# A nanobody interface with a Rhodococcus DUF3263 protein

The target is a DUF3263 domain-containing protein from Rhodococcus: MTKDELAMLDFAVKWAPFGGGDEHILPEFGVFPAVFYRRLQRLLTRHPSVNDSVRRRLDELCTVKLTPARPDRRRSHSRVPTMH

The starting nanobody, numbered sequentially along its chain: QVQLVESGGGLVQPGGRLRLSCAASGFTSSISFMQWYRQSPGTERELVAAILSDGSRTDYGDSVKGRFTISRDNAKTTVYLEMNSLKPEDTATYYCSAVGVSGEYWGRGTQVTVSS

The predicted pose of the binder on its target:
Amino acid sequence: MTKDELAMLDFAVKWAPFGGGDEHILPEFGVFPAVFYRRLQRLLTRHPSVNDSVRRRLDELCTVKLTPARPDRRRSHSRVPTMH
Amino acid sequence: QVQLVESGGGLVQPGGRLRLSCAASGFTSSISFMQWYRQSPGTERELVAAILSDGSRTDYGDSVKGRFTISRDNAKTTVYLEMNSLKPEDTATYYCSAVGVSGEYWGRGTQVTVSS
């Protein structure tokens, strides 16, 4: 994992409980949020050794951020712990 | 070995207050944030509060905003949940969690019961 990939991963984990930290992405990484989340999604695919619980959190986040809003869904995004 | 130990739960009357503590030990890698979840029988776990490891940001579930406060000590090994204006609906098992790039860790929980 490169230094840049580790920085993206650390940022994404840090901000995940707060909805992703989108307002900080352009200042920190020089890209818009959609570009960041596409890169993060590819990073997760390239690195299957990422902890399963962390990967599931970040996969869900990427899906939310990269999916256009749907007018028919008022779905609660409850965070279900995966380590019990 | 990694351990998260919750304490401070108990029986309290509506309108009362409690302070939960979560002591963290045995971590060999950095923790990005800590959080409290709760669960009542027959329901899904609900996020209560989260705090960044440096203490710079907090967030709360809608049902507890204005009543609960998450905080941490200066050594950053203990996280607290100050619970005020407690309601019967707050009755649940409260779980502490710590999350970093290397994993997600959970305590065994502490019971809070709010009843007359």
């Amino acid at each position: 994992m490169t230094k840049d990939e580790l920085a993206m991963l650390d940022f994404a984990v840090k901000w995940a409980p707060f909805g992703g930290g989108d307002e900080h992405i352009l200042p920190e990484f020089g890209v818009f949020p959609a570009v960041f989340y596409r890169r993060l999604q590819r990073l997760l695919t390239r690195h299957p050794s990422v902890n399963d619980s962390v990967r599931r959190r970040l996969d869900e986040l990427c899906t939310v951020k990269l999916t256009p809003a749907r007018p028919d869904r008022r779905r609660s995004h409850s965070r279900v712990p995966t380590m019990h | 070995q990694v351990q998260l130990v919750e304490s401070g739960g108990g029986l309290v009357q509506p309108g009362g207050r409690l302070r939960l503590s979560c002591a963290a030990s045995g971590f060999t890698s950095s923790i990005s944030f800590m959080q409290w979840y709760r669960q009542s029988p027959g329901t899904e776990r609900e996020l209560v509060a989260a705090i960044l490891s440096d203490g710079s940001r907090t967030d709360y579930g809608d049902s507890v905003k204005g009543r609960f406060t998450i905080s941490r000590d200066n050594a950053k090994t203990t996280v607290y949940l100050e619970m005020n204006s407690l309601k019967p609906e707050d009755t649940a098992t409260y779980y502490c969690s710590a999350v970093g790039v290397s994993g997600e860790y959970w305590g065994r929980g502490t019971q809070v019961t709010v009843s007359s």

The structures and every effect on binding described here come from computation rather than experiment.

## CDR2 and target F18

The first round makes I31L in CDR1 and L52R, S53R and R57Y in CDR2, and the variant scores far below the start. In the starting design, binder L52 lies against target K14, W15 and F18, binder R57 rests on W15 and F18, and the other two positions make no stable contact. The variant has no reliable placement on the target. An arginine at 52 may be unwelcome beside the positive K14, but four simultaneous changes leave the cause open. The start remains the parent sequence.

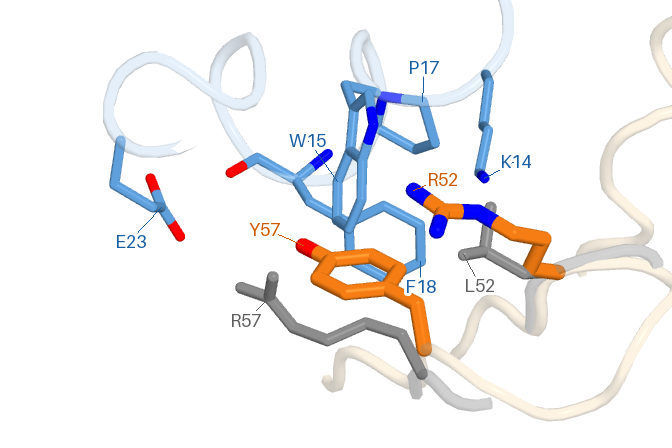
R57Y and L52R, overlaid on the earlier pose near target K14, W15 and F18, with old side chains gray, new ones orange and target residues blue. These views use one predicted model apiece and draw its polar contacts as dashes; the text counts only contacts that most of the models share.

Round 2 tries D59G in CDR2, which scores above the parent sequence and is carried forward. The aspartate sits against target F18, whereas glycine only grazes F18, M83 and H84. The binder shifts, bringing framework L47 against target P81 and M83 while L52 loses W15. The gain may owe more to this repositioning than to glycine's own contacts.

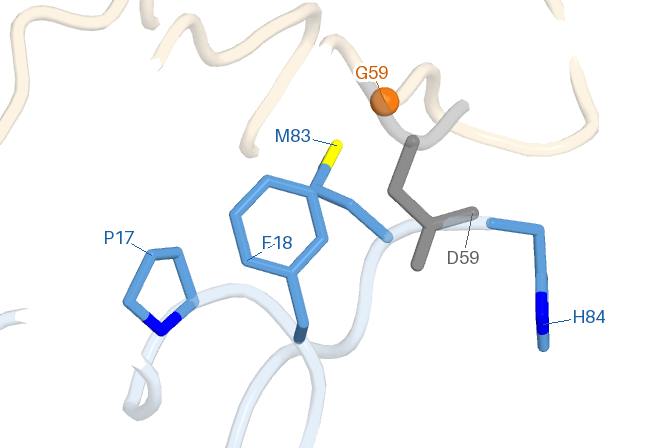
D59G beside target P17, F18, M83 and H84.

In round 3, binder R57G is predicted to bind far worse. Arginine's long side chain lies against target W15 and F18, and without it the model finds no convincing pose. Aromatic rings pair well with both an aliphatic stem and a positive tip, and glycine offers neither, which probably explains the loss.

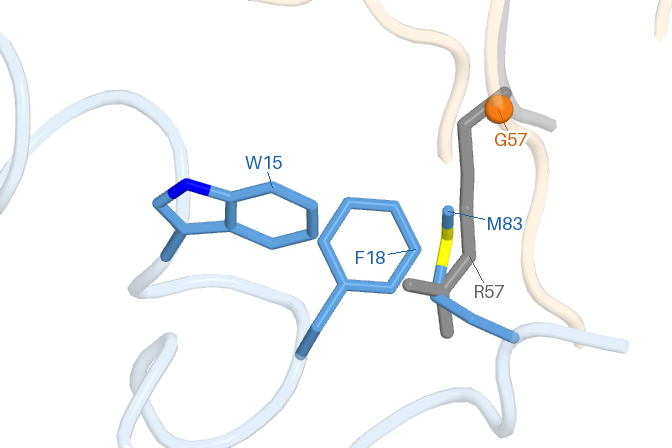
R57G near target W15, F18 and M83.

## CDR2, CDR3 and the target surface from L9 to F18

Round 4 combines L52M in CDR2 with V101T and S102R in CDR3, and scores above the parent sequence. M52 keeps leucine's contacts with target K14 and F18 and recovers W15, plausibly because methionine is longer and more flexible. T101, shaped much like valine, still meets target L9, D10 and V13, and position 102 still only brushes target N51. Binder S32 also gains contact with K14, and A50 with F18. No change can take sole credit, and all three join the parent sequence.

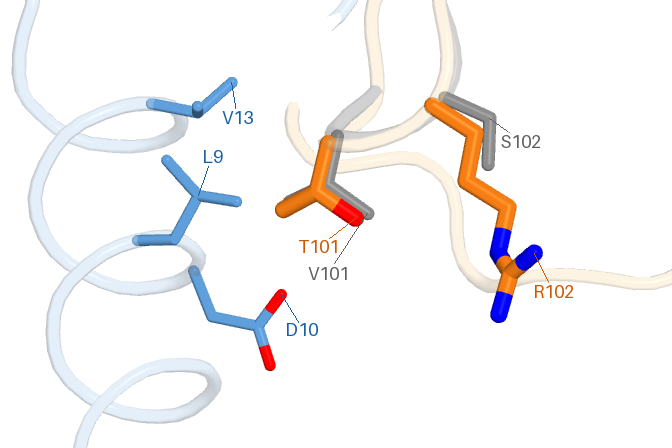
V101T and S102R, with target L9, D10 and V13.

With F33M, A50Y, G59A and G103A, round 5 falls far below the parent sequence. Binder F33 in CDR1 normally covers target V13 and P17, and A50 sits against F18. G59 lightly touches F18, as G103 does target N51 and V54. The variant cannot be placed with confidence. Losing the ring at 33 or crowding F18 with a tyrosine could each be responsible.

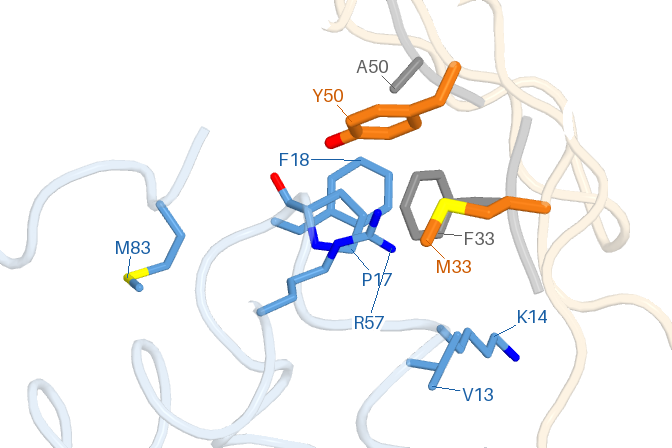
F33M and A50Y near target V13, P17 and F18.

Round 6 brings together R57G, G59D and R102Y, and predicted binding is far worse, with no dependable pose. In the current parent sequence, binder R57 forms a salt bridge with target E23 as well as lying on W15 and F18, while 59 and 102 make only glancing contacts. Since R57G alone was enough to disrupt the model in round 3, it is the likeliest cause.

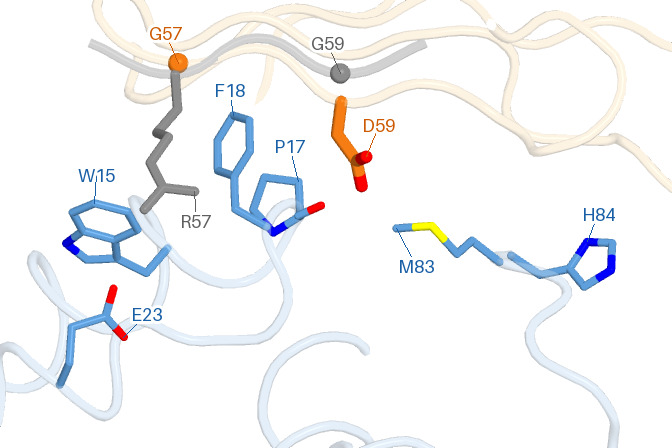
R57G and G59D near target W15, F18 and E23.

S32T, I51L and T58G make up round 7, which scores far below the parent sequence. Binder S32 fits against target V13 and K14, while I51 skims F18 and T58 skims F18 and H84. No credible complex emerges. Threonine might crowd position 32, or the other changes might disturb the shape of CDR2, but the contacts do not settle it.

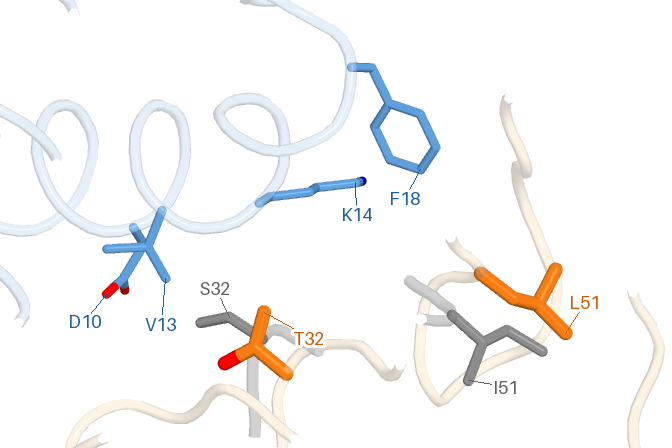
S32T and I51L near target V13, K14 and F18.

Round 8 introduces F33Y, I51D, T58S and T101A and is predicted to bind worse, so the parent sequence stands. Y33 preserves the contacts with target V13 and P17, and 51 and 58 stay at the edge of F18. A101 reaches only L9, giving up D10 and V13, and binder S32 also loses V13. Binder D54 gains a salt bridge with target K14 and E104 settles against target S53, yet the total still drops. Thinner coverage of the target helix may contribute, as may a charge at the formerly hydrophobic position 51.

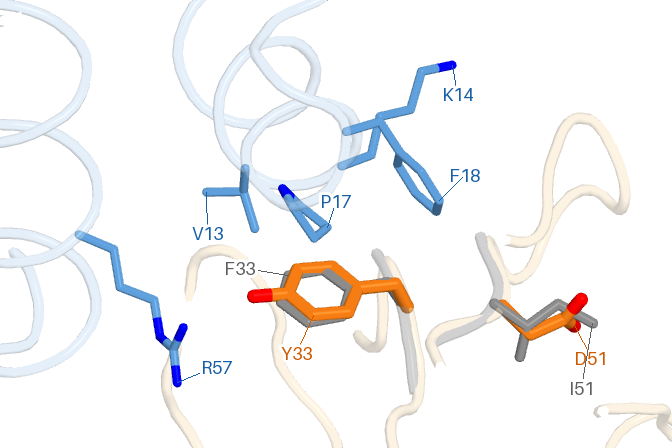
F33Y and I51D near target V13, P17 and F18.

## The charged residues at binder positions 57 and 104

Binder R57W, alone in round 9, scores far below the parent sequence and leaves the pose uncertain. Tryptophan might seem a natural partner for target W15 and F18, but it is rigid and uncharged, and cannot form arginine's salt bridge with E23. Taken with R57G, this suggests that the site needs reach, flexibility or positive charge more than bulk.

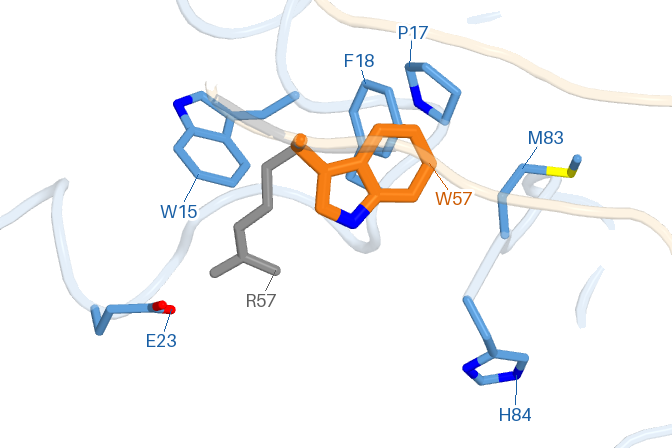
R57W overlaid on the earlier pose, near target W15, F18 and E23.

Round 10 reverses a CDR3 charge with E104K, and the variant is predicted to bind far worse. Binder E104 makes a hydrogen bond with target S53 and a salt bridge with target R57, a different residue from the binder's own R57. With lysine, the model no longer finds a trustworthy pose. The likely reason is that an attraction to the target arginine becomes a repulsion.

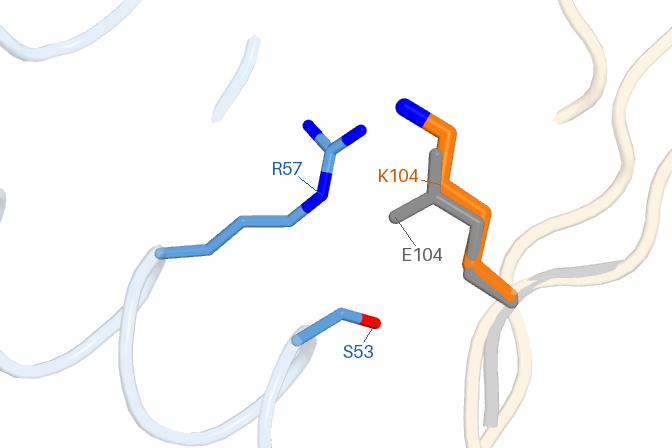
E104K overlaid on the earlier pose, beside target S53 and R57.

## CDR1 and the neighbouring loops

In round 11, F33W, V99I, T101L and G103D together score far below the parent sequence. Each enlarges a residue facing the target: F33 at V13 and P17, V99 at target R57, T101 at L9, D10 and V13, and G103 close to N51 and V54. The variant has no well-defined binding position. Overcrowding is a reasonable guess, though it cannot be pinned on one site.

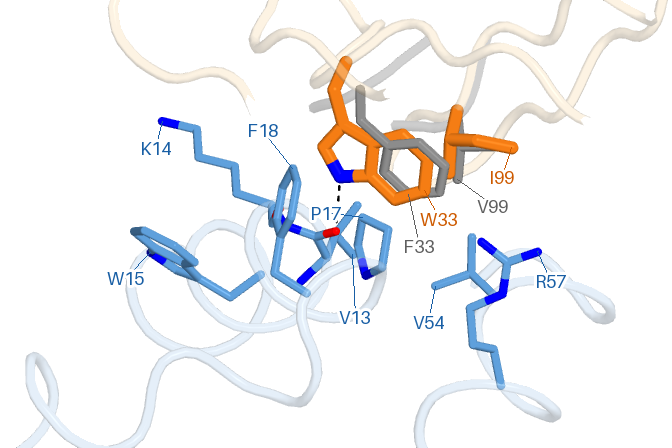
F33W and V99I near target V13, P17 and R57.

Round 12 tests S32D, R57H and V99S, and predicted binding is again far worse, without a reliable pose. A charge arrives where binder S32 meets target V13 and K14, and serine shrinks the side chain that rests on target R57. At binder position 57, histidine is shorter than arginine and mostly neutral, so it may serve W15 and F18 poorly. These effects cannot be separated.

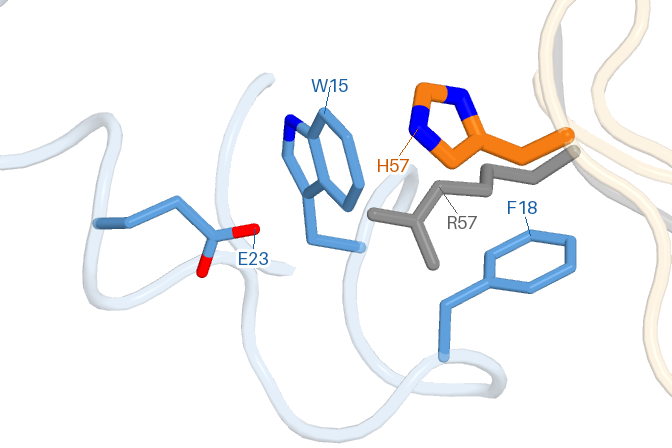
R57H near target W15, F18 and E23.

F33L, R57Y, G59K and E104N, in round 13, also land far below the parent sequence and yield no convincing complex. The variant removes the ring over target V13 and P17 and puts a long side chain beside F18. It also neutralizes both binder 57 and 104, the partners of target E23 and R57. Both positions have proved sensitive to single changes, which makes them plausible culprits.

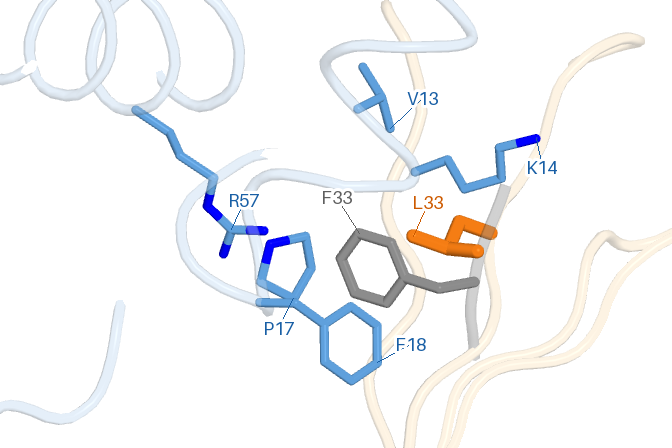
F33L near target V13 and P17.

## Around target W15, F18 and D10

Round 14 makes T28V, S32G, R57K and G59D, and scores above the parent sequence. Position 28 has no lasting target contact before or after, and G32 only brushes V13 and K14, where serine sat more firmly. Binder K57 retains W15 and F18 without the E23 salt bridge, so that bridge appears dispensable. The pose shifts, D59 rests on F18 again, and E104 moves snugly against target S53.

The contacts do not single out the source of the gain. Removing D59 helped in round 2, so its value may depend on the surrounding residues. All four changes enter the parent sequence.

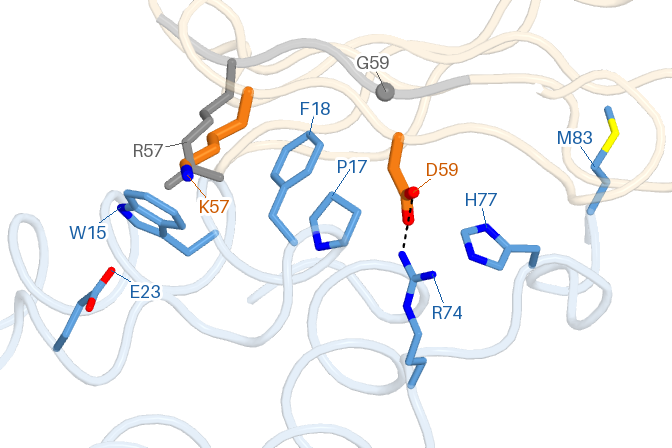
R57K and G59D near target W15, P17 and F18.

Round 15 applies I51F, K57S and D59T in CDR2 and is predicted to bind far worse. F51 touches target F18 as lightly as isoleucine does, and T59 keeps the contact with that ring. Binder S57 meets F18 but no longer reaches W15. That loss fits the apparent need for a long, positive side chain here, although the other changes may contribute.

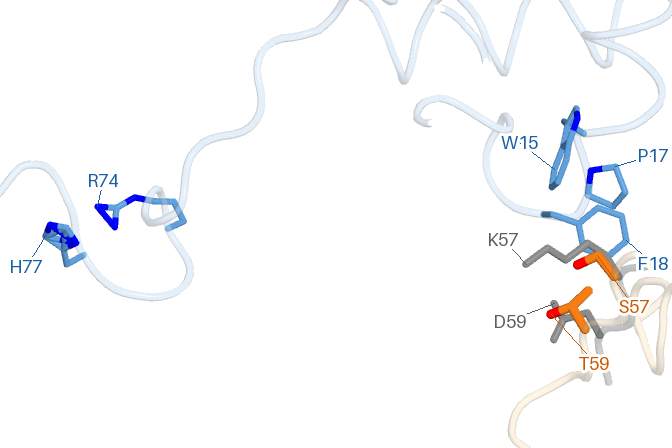
K57S and D59T near target W15, P17 and F18.

T101N in round 16 scores about level with the parent sequence and is not adopted. Threonine lies against target L9 and D10, while asparagine keeps L9 and forms a hydrogen bond with D10. The new polar bond seems to replace the old close contact at roughly equal value.

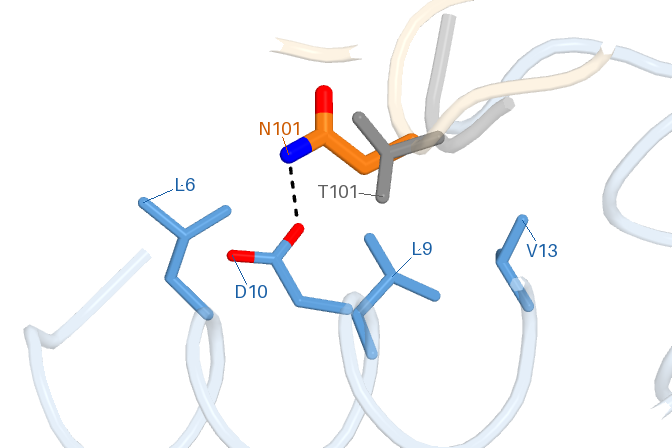
T101N beside target L6, L9, D10 and V13.

## What this target wants from a binder

The best design comes from round 14. It carries T28V, S32G, L52M, R57K, V101T and S102R relative to the start, scores far above it, and has a confidently modelled interface.

Its sequence is: QVQLVESGGGLVQPGGRLRLSCAASGFVSSIGFMQWYRQSPGTERELVAAIMSDGSKTDYGDSVKGRFTISRDNAKTTVYLEMNSLKPEDTATYYCSAVGTRGEYWGRGTQVTVSS

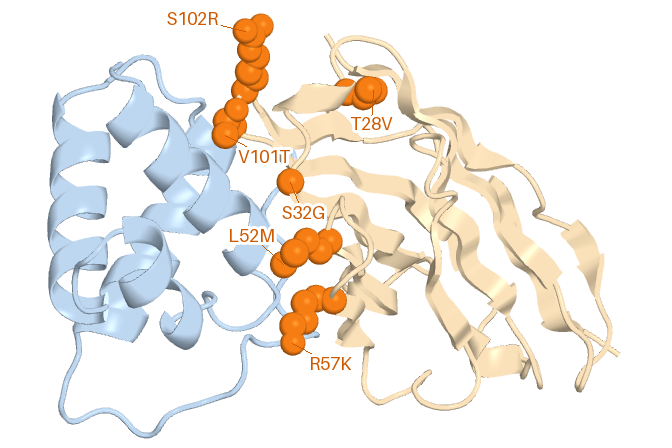
The whole final complex, with the target pale blue, the binder pale orange and side chains that differ from the start as orange spheres.

The predictions favor a CDR2 that gathers around target W15 and F18. Binder position 57 does best with a long, flexible, positive side chain, lysine or arginine. Glycine and tryptophan there each score far worse on their own. Methionine at 52 spans target K14, W15 and F18, with a small alanine at 50 next to F18. Position 59 accepts glycine or aspartate, depending on context.

In CDR3, the predictions favor a negative glutamate at 104, facing target S53 and R57, and strongly disfavor lysine there. Valine at 99 rests on the same target arginine, and a modest threonine or asparagine at 101 serves L9 and D10. In CDR1, the best designs keep F33 over target V13 and P17, with serine or glycine at 32.

The clearest things to avoid are stripping away the long positive side chain at binder 57 and reversing the charge at 104. Added bulk at 32, 50, 99 or 103 also accompanies poor predictions, though only in combination with other changes.